# Mutating a minibinder against a peptidyl-prolyl cis-trans isomerase

The target isomerase: MSTVKNGSSVKVHYRGTLNDGTEFDSSYERGETLDFQVGTGQMIPGFDSGVVGMTAGETKTITIEPEMGYGNVNPQAITEVAKTQFPDDFDFAIGATVHGQGPQGPIMAKILAENPDTIQLDFNHPLAGETLTFEVEMVEIS

The starting 93-residue minibinder: SYYEKYEPIYIYVMLIKDLEALKKYAEVLRKIGDELDIFYLFSVNPDNPKVVFFATEKKGKEMEKRAKETGVEFEIEKLPNYYNYEPPYYYGQ

The two are predicted to dock like this:
């Protein structure tokens, strides 16, 4: 019976929830497994380390603190900017994630607040500062 | 490895000494950013004046170098940019 080690190729199902019970993702909803090689940095550190030692058919609950997930919230990534720095047709919906294409690549931010002439943007990962709970089902170990 | 085909984009936060300094140097900093083909945003918060820009590490270092040459006083922090990374992915998937 194989157990997951660094270097193992695995197929898993998972369900992710926040401390308030909000489900932020589910492989079951997409109808396909998450396939990756353990120990290669493809997954957040807490998920990657959390599957080590699992056997096929096993279900495990993995709780990941921000330091092993998407990090703590960095306050300097929250920035108040003038609306004039955006195209005239830009949508400033509060709570929305802004997706833009910069010269160097894609950019993402969350709109935290809108004032008459300014907006407050958050460039942290949406799950920064969150404890992430994954229920993981080990489907296949190769 | 997983990142070999793409150069990462970072979020750089250039903390300017005060709002007066940001206003004084804004035009030259914009010029540098435009010449480097960098997307940048200026903070209008007087209590936290900064320039946020998105660049490869190479261009971020060049922006920092040229900004120092202007004489503006600042500190700079490099932050990860997680665009398109859905949990539980870390980077570049």
């Amino acid at each position: 019976m194989s157990t997951v080690k660094n270097g193992s190729s695995v197929k898993v199902h998972y369900r992710g929830t926040l401390n308030d019970g909000t489900e932020f993702d589910s492989s079951y909803e997409r109808g396909e497994t998450l396939d990756f090689q353990v120990g290669t940095g493809q997954m957040i550190p807490g998920f990657d380390s959390g599957v080590v030692g699992m056997t096929a058919g096993e279900t495990k609950t993995i709780t990941i603190e921000p330091e092993m997930g998407y990090g703590n919230v960095n306050p300097q990534a929250i920035t108040e900017v003038a609306k004039t720095q955006f195209p005239d047709d830009f949508d400033f919906a509060i709570g929305a994630t802004v997706h833009g294409q910069g010269p160097q690549g894609p950019i993402m931010a969350k709109i935290l607040a809108e004032n008459p002439d300014t907006i407050q943007l958050d460039f942290n990962h949406p799950l920064a500062g969150e404890t992430l709970t994954f229920e993981v089902e080990m489907v296949e170990i190769s | 490895s997983y990142y070999e085909k793409y150069e990462p984009i970072y979020i750089y936060v250039m903390l300017i000494k005060d709002l007066e300094a940001l206003k004084k140097y804004a035009e030259v900093l914009r010029k540098i950013g435009d010449e480097l083909d960098i997307f940048y945003l200026f903070s209008v918060n007087p209590d936290n004046p900064k320039v946020v820009f998105f660049a490869t590490e190479k261009k971020g270092k060049e922006m920092e170098k040229r900004a120092k040459e202007t004489g503006v006083e600042f500190e700079i922090e490099k932050l990860p940019n997680y665009y398109n990374y859905e949990p539980p992915y870390y980077y570049g998937q």

The site had two main parts. The binder's tail lay in a hydrophobic pocket lined by target Tyr14, Phe24, Leu34, Met43, Ile44, Phe47, Tyr70 and Phe134. Its strands and loops met a neighboring surface that included target Asn74 to Val81, Gln104 to Ile107, and Phe123.

All structures and outcomes here were computed, not measured. Each step mutated the best design so far and was compared with it.

## Step 1: Pro87→Val

Pro87→Val made little difference to predicted binding. In the binder's tail, proline had packed against target Phe24, Tyr70 and Leu127, with a backbone hydrogen bond to Tyr14. Valine met target Leu34 and Met43 instead, perhaps an even trade of hydrophobic contacts. The starting design stayed.

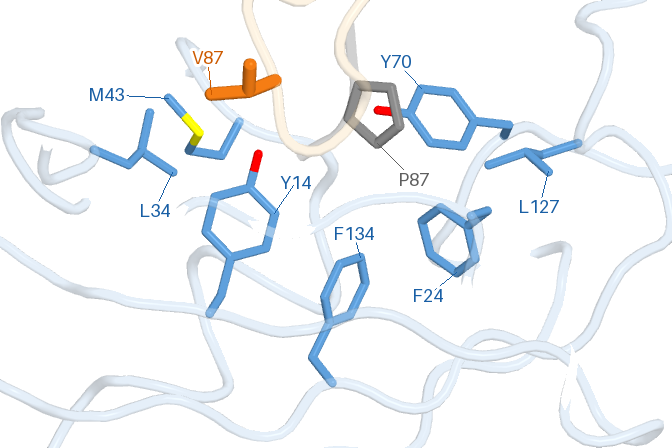
Pro87→Val near target Phe24, Leu34, Met43 and Tyr70, with the old side chain gray, the new one orange and target residues blue. Throughout, dashed lines are the polar contacts of just the one model drawn; the text follows the consensus of the predictions, so the two can differ.

## Step 2: Lys50→Arg

For Lys50→Arg, the predicted verdict was weaker binding. Lysine, on the binder's third strand, had hydrogen-bonded to target Gln76 and the Ile78 backbone while packing on Thr79. Arginine held only Gln76, which suggests that a positive charge alone was not enough here. Lysine stayed.

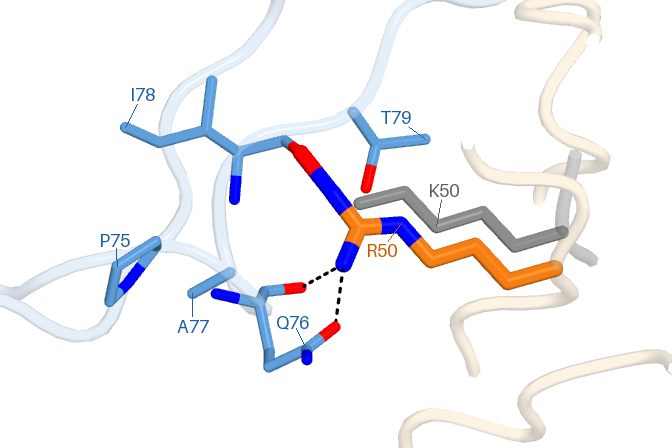
Lys50→Arg beside target Gln76, Ile78 and Thr79.

## Step 3: Leu41→Ala + Phe42→Tyr + Tyr89→Val

With Leu41→Ala + Phe42→Tyr + Tyr89→Val, predicted binding got far worse, and the binder could not be placed reliably. On the second strand, Leu41 had packed against target Val81 and Phe123, and Phe42's backbone had bonded to target Gln85. In the tail, Tyr89 had covered target Leu34 and Met43. Shrinking two hydrophobic side chains may have been costly, but no mutation was isolated. All were dropped.

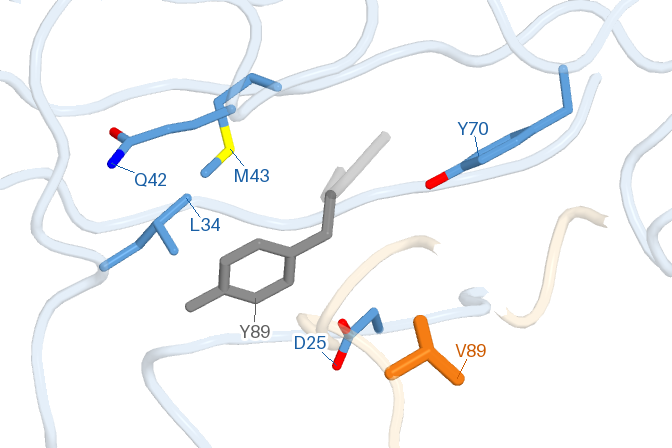
Tyr89→Val, laid onto the earlier pose, near target Leu34, Met43 and Tyr70.

## Step 4: Val44→Thr + Lys50→Gln + Tyr90→Met

The computed expectation was that Val44→Thr + Lys50→Gln + Tyr90→Met weakened binding greatly. Thr44 kept its loop's backbone bond to target Glu80 but lost most of valine's packing. Gln50 traded lysine's hydrogen bonds for one to target Thr79. Met90 gave up the tail's hold on target Gln42 to Pro45. With losses at all three positions, the set was discarded.

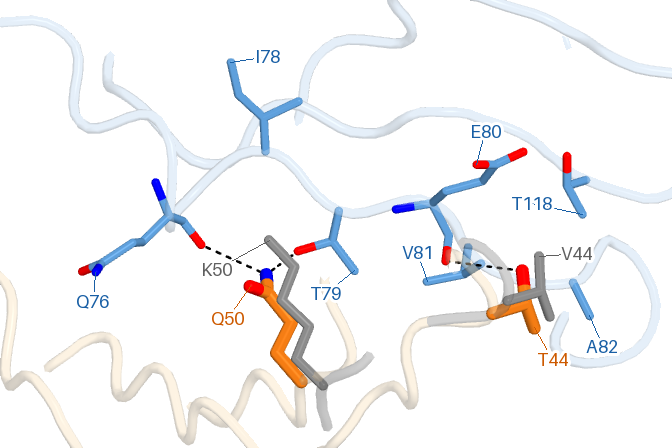
Val44→Thr + Lys50→Gln along target Gln76 and Ile78 to Ala82.

## Step 5: Leu36→Tyr + Phe54→Arg + Tyr91→Ser

Leu36→Tyr + Phe54→Arg + Tyr91→Ser was predicted to impair binding severely. Binder positions 36 and 91 had little target contact before or after. Phe54, on the third strand, had rested on target Ile107 and Phe123, whereas arginine only grazed Pro106. A charge facing that greasy patch is a plausible culprit, though it was not tried alone. Nothing was kept.

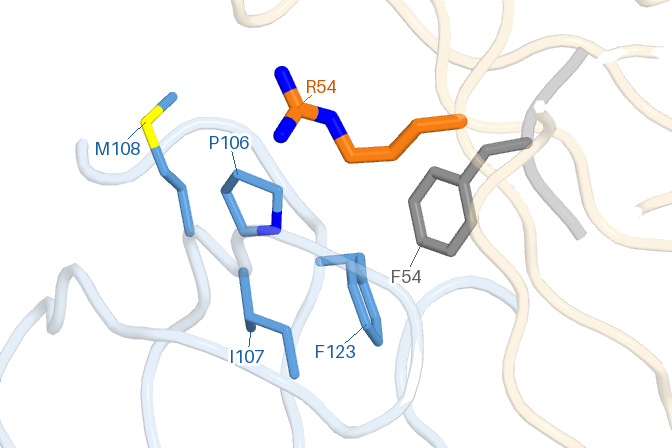
Phe54→Arg near target Pro106, Ile107 and Phe123.

## Step 6: Asp37→Glu + Tyr82→Met + Glu86→Ala

Asp37→Glu + Tyr82→Met + Glu86→Ala came out as destabilizing for the modelled complex. Among these loop residues, Glu37 lost a backbone bond to target Gln104, and Met82 kept target Tyr70 but lost the contact its ring had made with His125. Position 86 remained marginal. The starting design stood.

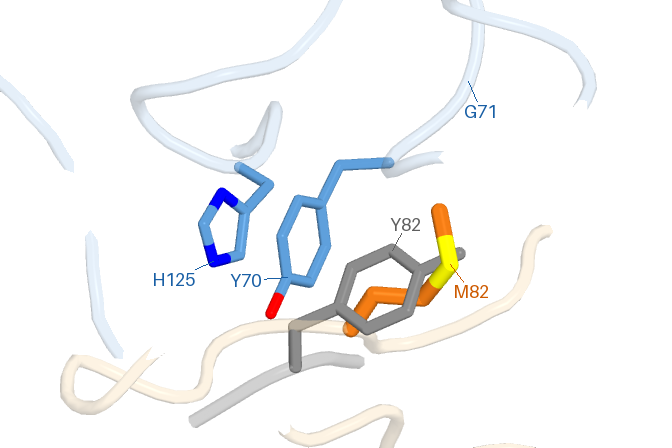
Tyr82→Met beside target Tyr70 and His125.

## Step 7: Leu15→Lys + Ser43→Asp + Pro87→Ala

When it came to Leu15→Lys + Ser43→Asp + Pro87→Ala, predicted binding got better. On the second strand, Ser43 had only brushed target Thr79 and Glu80, while aspartate packed on both and hydrogen-bonded to the Glu80 backbone. Lys15 loosened the first strand's contact with target Gln76, and Ala87 kept proline's partners except target Leu127. The new hydrogen bond may have helped, but the credit belongs to the trio. All three were carried forward.

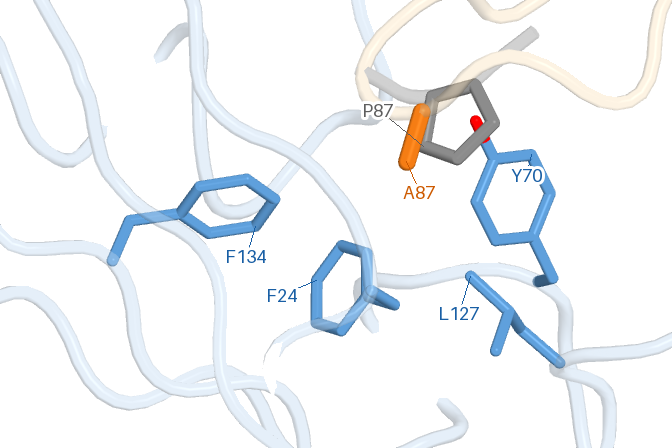
Pro87→Ala near target Phe24, Tyr70 and Leu127.

## Step 8: Ile11→Met + Leu79→Phe + Tyr83→Val

Ile11→Met + Leu79→Phe + Tyr83→Val was expected to strengthen binding. On the first strand, position 11 moved from target Phe123 to Ala77. On the fourth, Phe79 kept target Asn74 but lost Ala77. In the following loop, Val83 met target Pro106 and Met108, as tyrosine had. These contacts do not explain the gain. This became the best design so far.

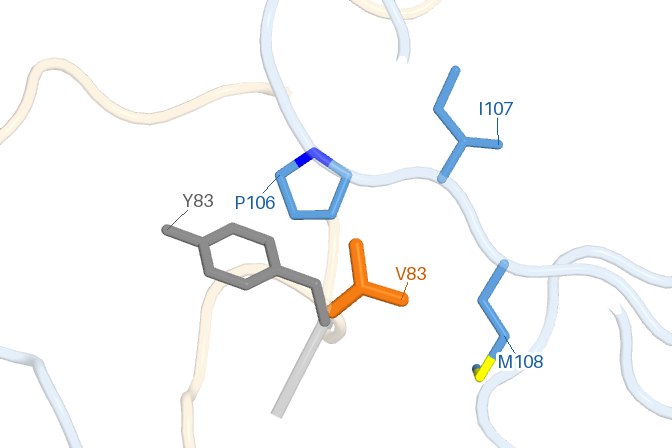
Tyr83→Val beside target Pro106, Ile107 and Met108, with the old binder laid onto the new pose.

## Step 9: Val13→Pro

Val13→Pro was predicted to improve binding. Both side chains packed against target Gln76 from the first strand. Nearby, binder Glu77 gained a hydrogen bond to target Asn74 and packing on Gln76, while binder Phe79 reached target Ala77. Proline restricts the backbone, so it may have helped position these neighbors. It was kept.

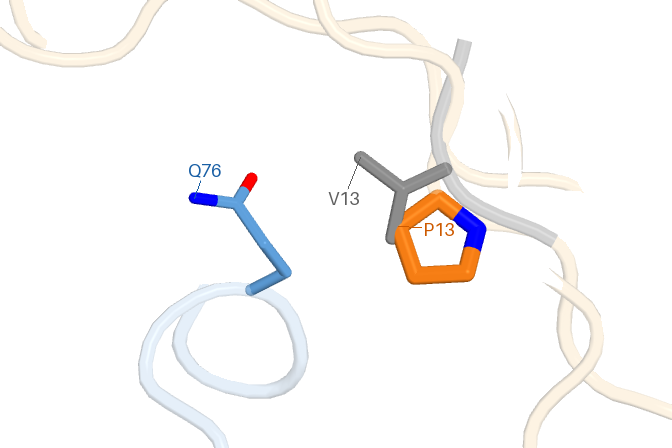
Val13→Pro beside target Gln76.

## Step 10: Ile9→Arg + Lys50→Tyr + Tyr89→Val

The prediction for Ile9→Arg + Lys50→Tyr + Tyr89→Val was strongly destabilizing, with no trustworthy bound arrangement. The set replaced a loop isoleucine that packed on target Gln104, the lysine bonded to the target's Ile78 backbone, and the ring over target Leu34 and Met43. Tyr89→Val also featured in step 3, which makes it suspect without proving it responsible. All were discarded.

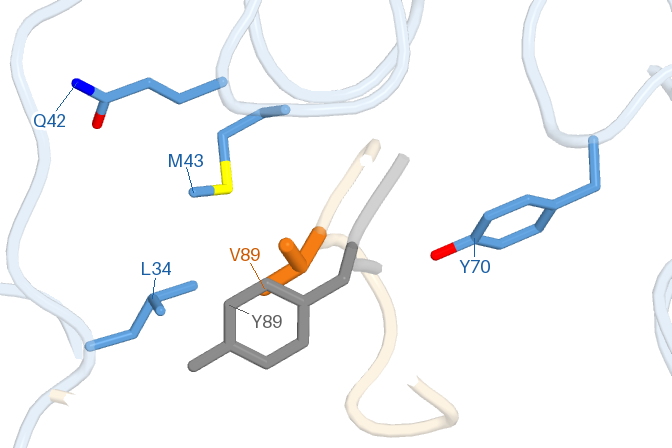
Tyr89→Val near target Leu34, Met43 and Tyr70.

## Step 11: Asn45→Arg

With Asn45→Arg, predicted binding stayed about where it was. This loop position still packed on target Glu80, and arginine added a hydrogen bond to the target's Ile78 backbone. The cost of ordering a long, flexible side chain may have offset that bond. Asparagine stayed.

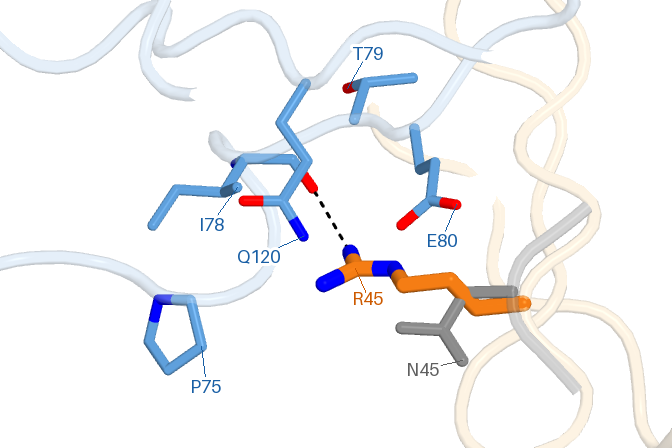
Asn45→Arg beside target Ile78 and Glu80.

## Step 12: Met11→Asp

Met11→Asp was expected to weaken binding drastically, and no dependable placement emerged. By now, methionine packed against both target Ala77 and Phe123. A short, charged side chain would likely lose that packing and pay to shed its water. Methionine stayed.

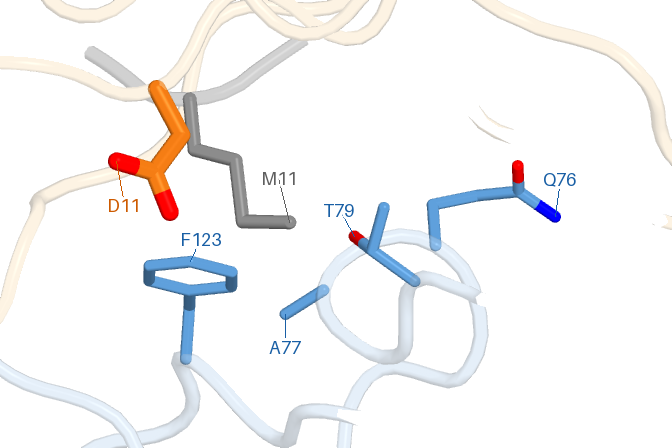
Met11→Asp near target Ala77 and Phe123.

## Step 13: Val52→Ile + Phe79→Met + Tyr90→Leu

Val52→Ile + Phe79→Met + Tyr90→Leu was predicted to impair binding badly. Ile52, on the third strand, packed more closely on target Thr79, and Met79 exchanged target Asn124 for Gln76. Leu90 lost the backbone bond to target Gln42 and entered the pocket among Tyr14, Phe47 and Phe134, where binder Pro88 had sat. The binder shifted, so the new hydrophobic contacts may have come at the expense of the overall fit. The set was dropped.

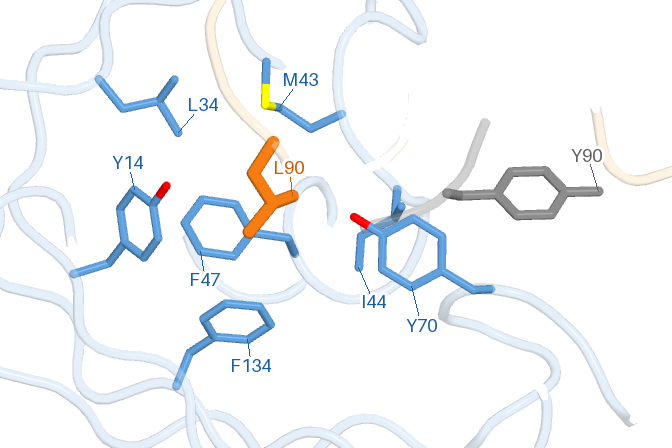
Tyr90→Leu near target Tyr14, Ile44, Phe47 and Phe134, with the old binder laid onto the new pose.

## Step 14: Met11→Ile + Lys50→Arg + Tyr90→Arg

Met11→Ile + Lys50→Arg + Tyr90→Arg was computed to be strongly destabilizing for binding. Ile11 lost target Ala77 and only skimmed Phe123. Yet Arg50 bonded to target Gln76, Ile78 and Thr79, and Arg90 retained tyrosine's contacts. Binder Asn48 and Glu77 lost hydrogen bonds, but the contacts only partly explain so large a drop. None was kept.

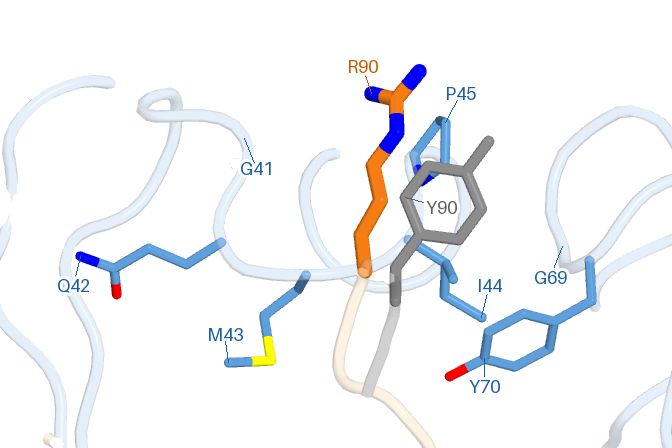
Tyr90→Arg beside target Gln42, Met43 and Ile44.

## Step 15: Val44→Arg + Tyr85→Phe + Glu86→Tyr

As for Val44→Arg + Tyr85→Phe + Glu86→Tyr, predicted binding got much worse. Arg44 lost the backbone bond to target Glu80. In the tail, Tyr85 had engaged target Met108, His125 and Pro126, while Glu86 had formed a salt bridge with target Arg30 despite the nearby Asp25. Neither replacement held a lasting contact, and the set was discarded.

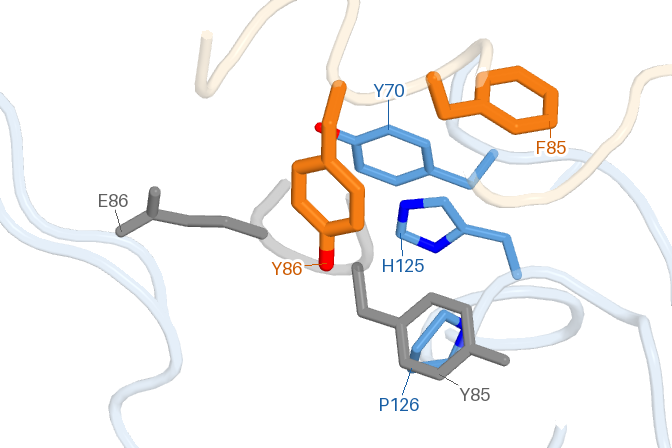
Tyr85→Phe + Glu86→Tyr near target Tyr70, His125 and Pro126, with the old binder laid onto the new pose.

## Step 16: Phe39→Val + Glu77→Asn + Tyr82→His

Phe39→Val + Glu77→Asn + Tyr82→His was expected to weaken binding. Val39 still packed on target Ile107 from its loop. The shorter Asn77, on the fourth strand, bonded to target Gln76 instead of Asn74. His82 kept target His125 but lost tyrosine's packing and hydrogen bond with Tyr70. Reduced reach may have mattered, and these mutations were dropped.

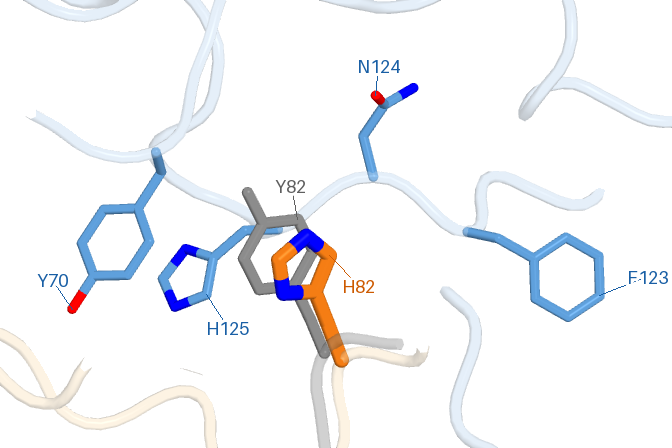
Tyr82→His near target Tyr70 and His125.

## What this target wants

The best design came from step 9 and carried Ile11→Met + Val13→Pro + Leu15→Lys + Ser43→Asp + Leu79→Phe + Tyr83→Val + Pro87→Ala. It was predicted to bind far better than the start, with a confidently modelled interface.

Its sequence: SYYEKYEPIYMYPMKIKDLEALKKYAEVLRKIGDELDIFYLFDVNPDNPKVVFFATEKKGKEMEKRAKETGVEFEIEKFPNYVNYEAPYYYGQ

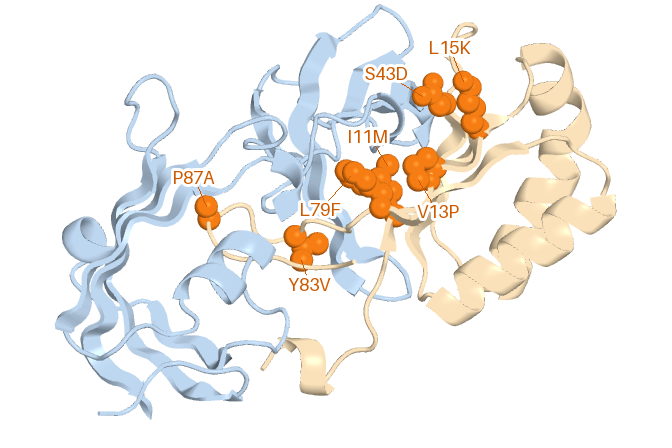
The final complex, with the target pale blue, the binder pale orange and the mutated side chains as orange spheres.

The predictions favor a tail that places binder Pro88, which was never varied, in the hydrophobic pocket. Around it sit a small residue at 87, tyrosines at 82, 85, 89 and 90, and Glu86 facing target Arg30.

On the neighboring surface, they favor hydrophobic binder side chains around target Phe123: Met11, Leu41 and Phe54. Along target Asn74 to Glu80, they favor Pro13 and Phe79 for packing, with hydrogen bonds from binder Asp43, Lys50, Glu77 and the Val44 backbone.

The clearest things to avoid are aspartate at binder position 11 and arginine at 50, each unfavorable alone. Charge at 54 and replacements for Val44 or the tail tyrosines also fared poorly in the predictions, though only in combination with other mutations.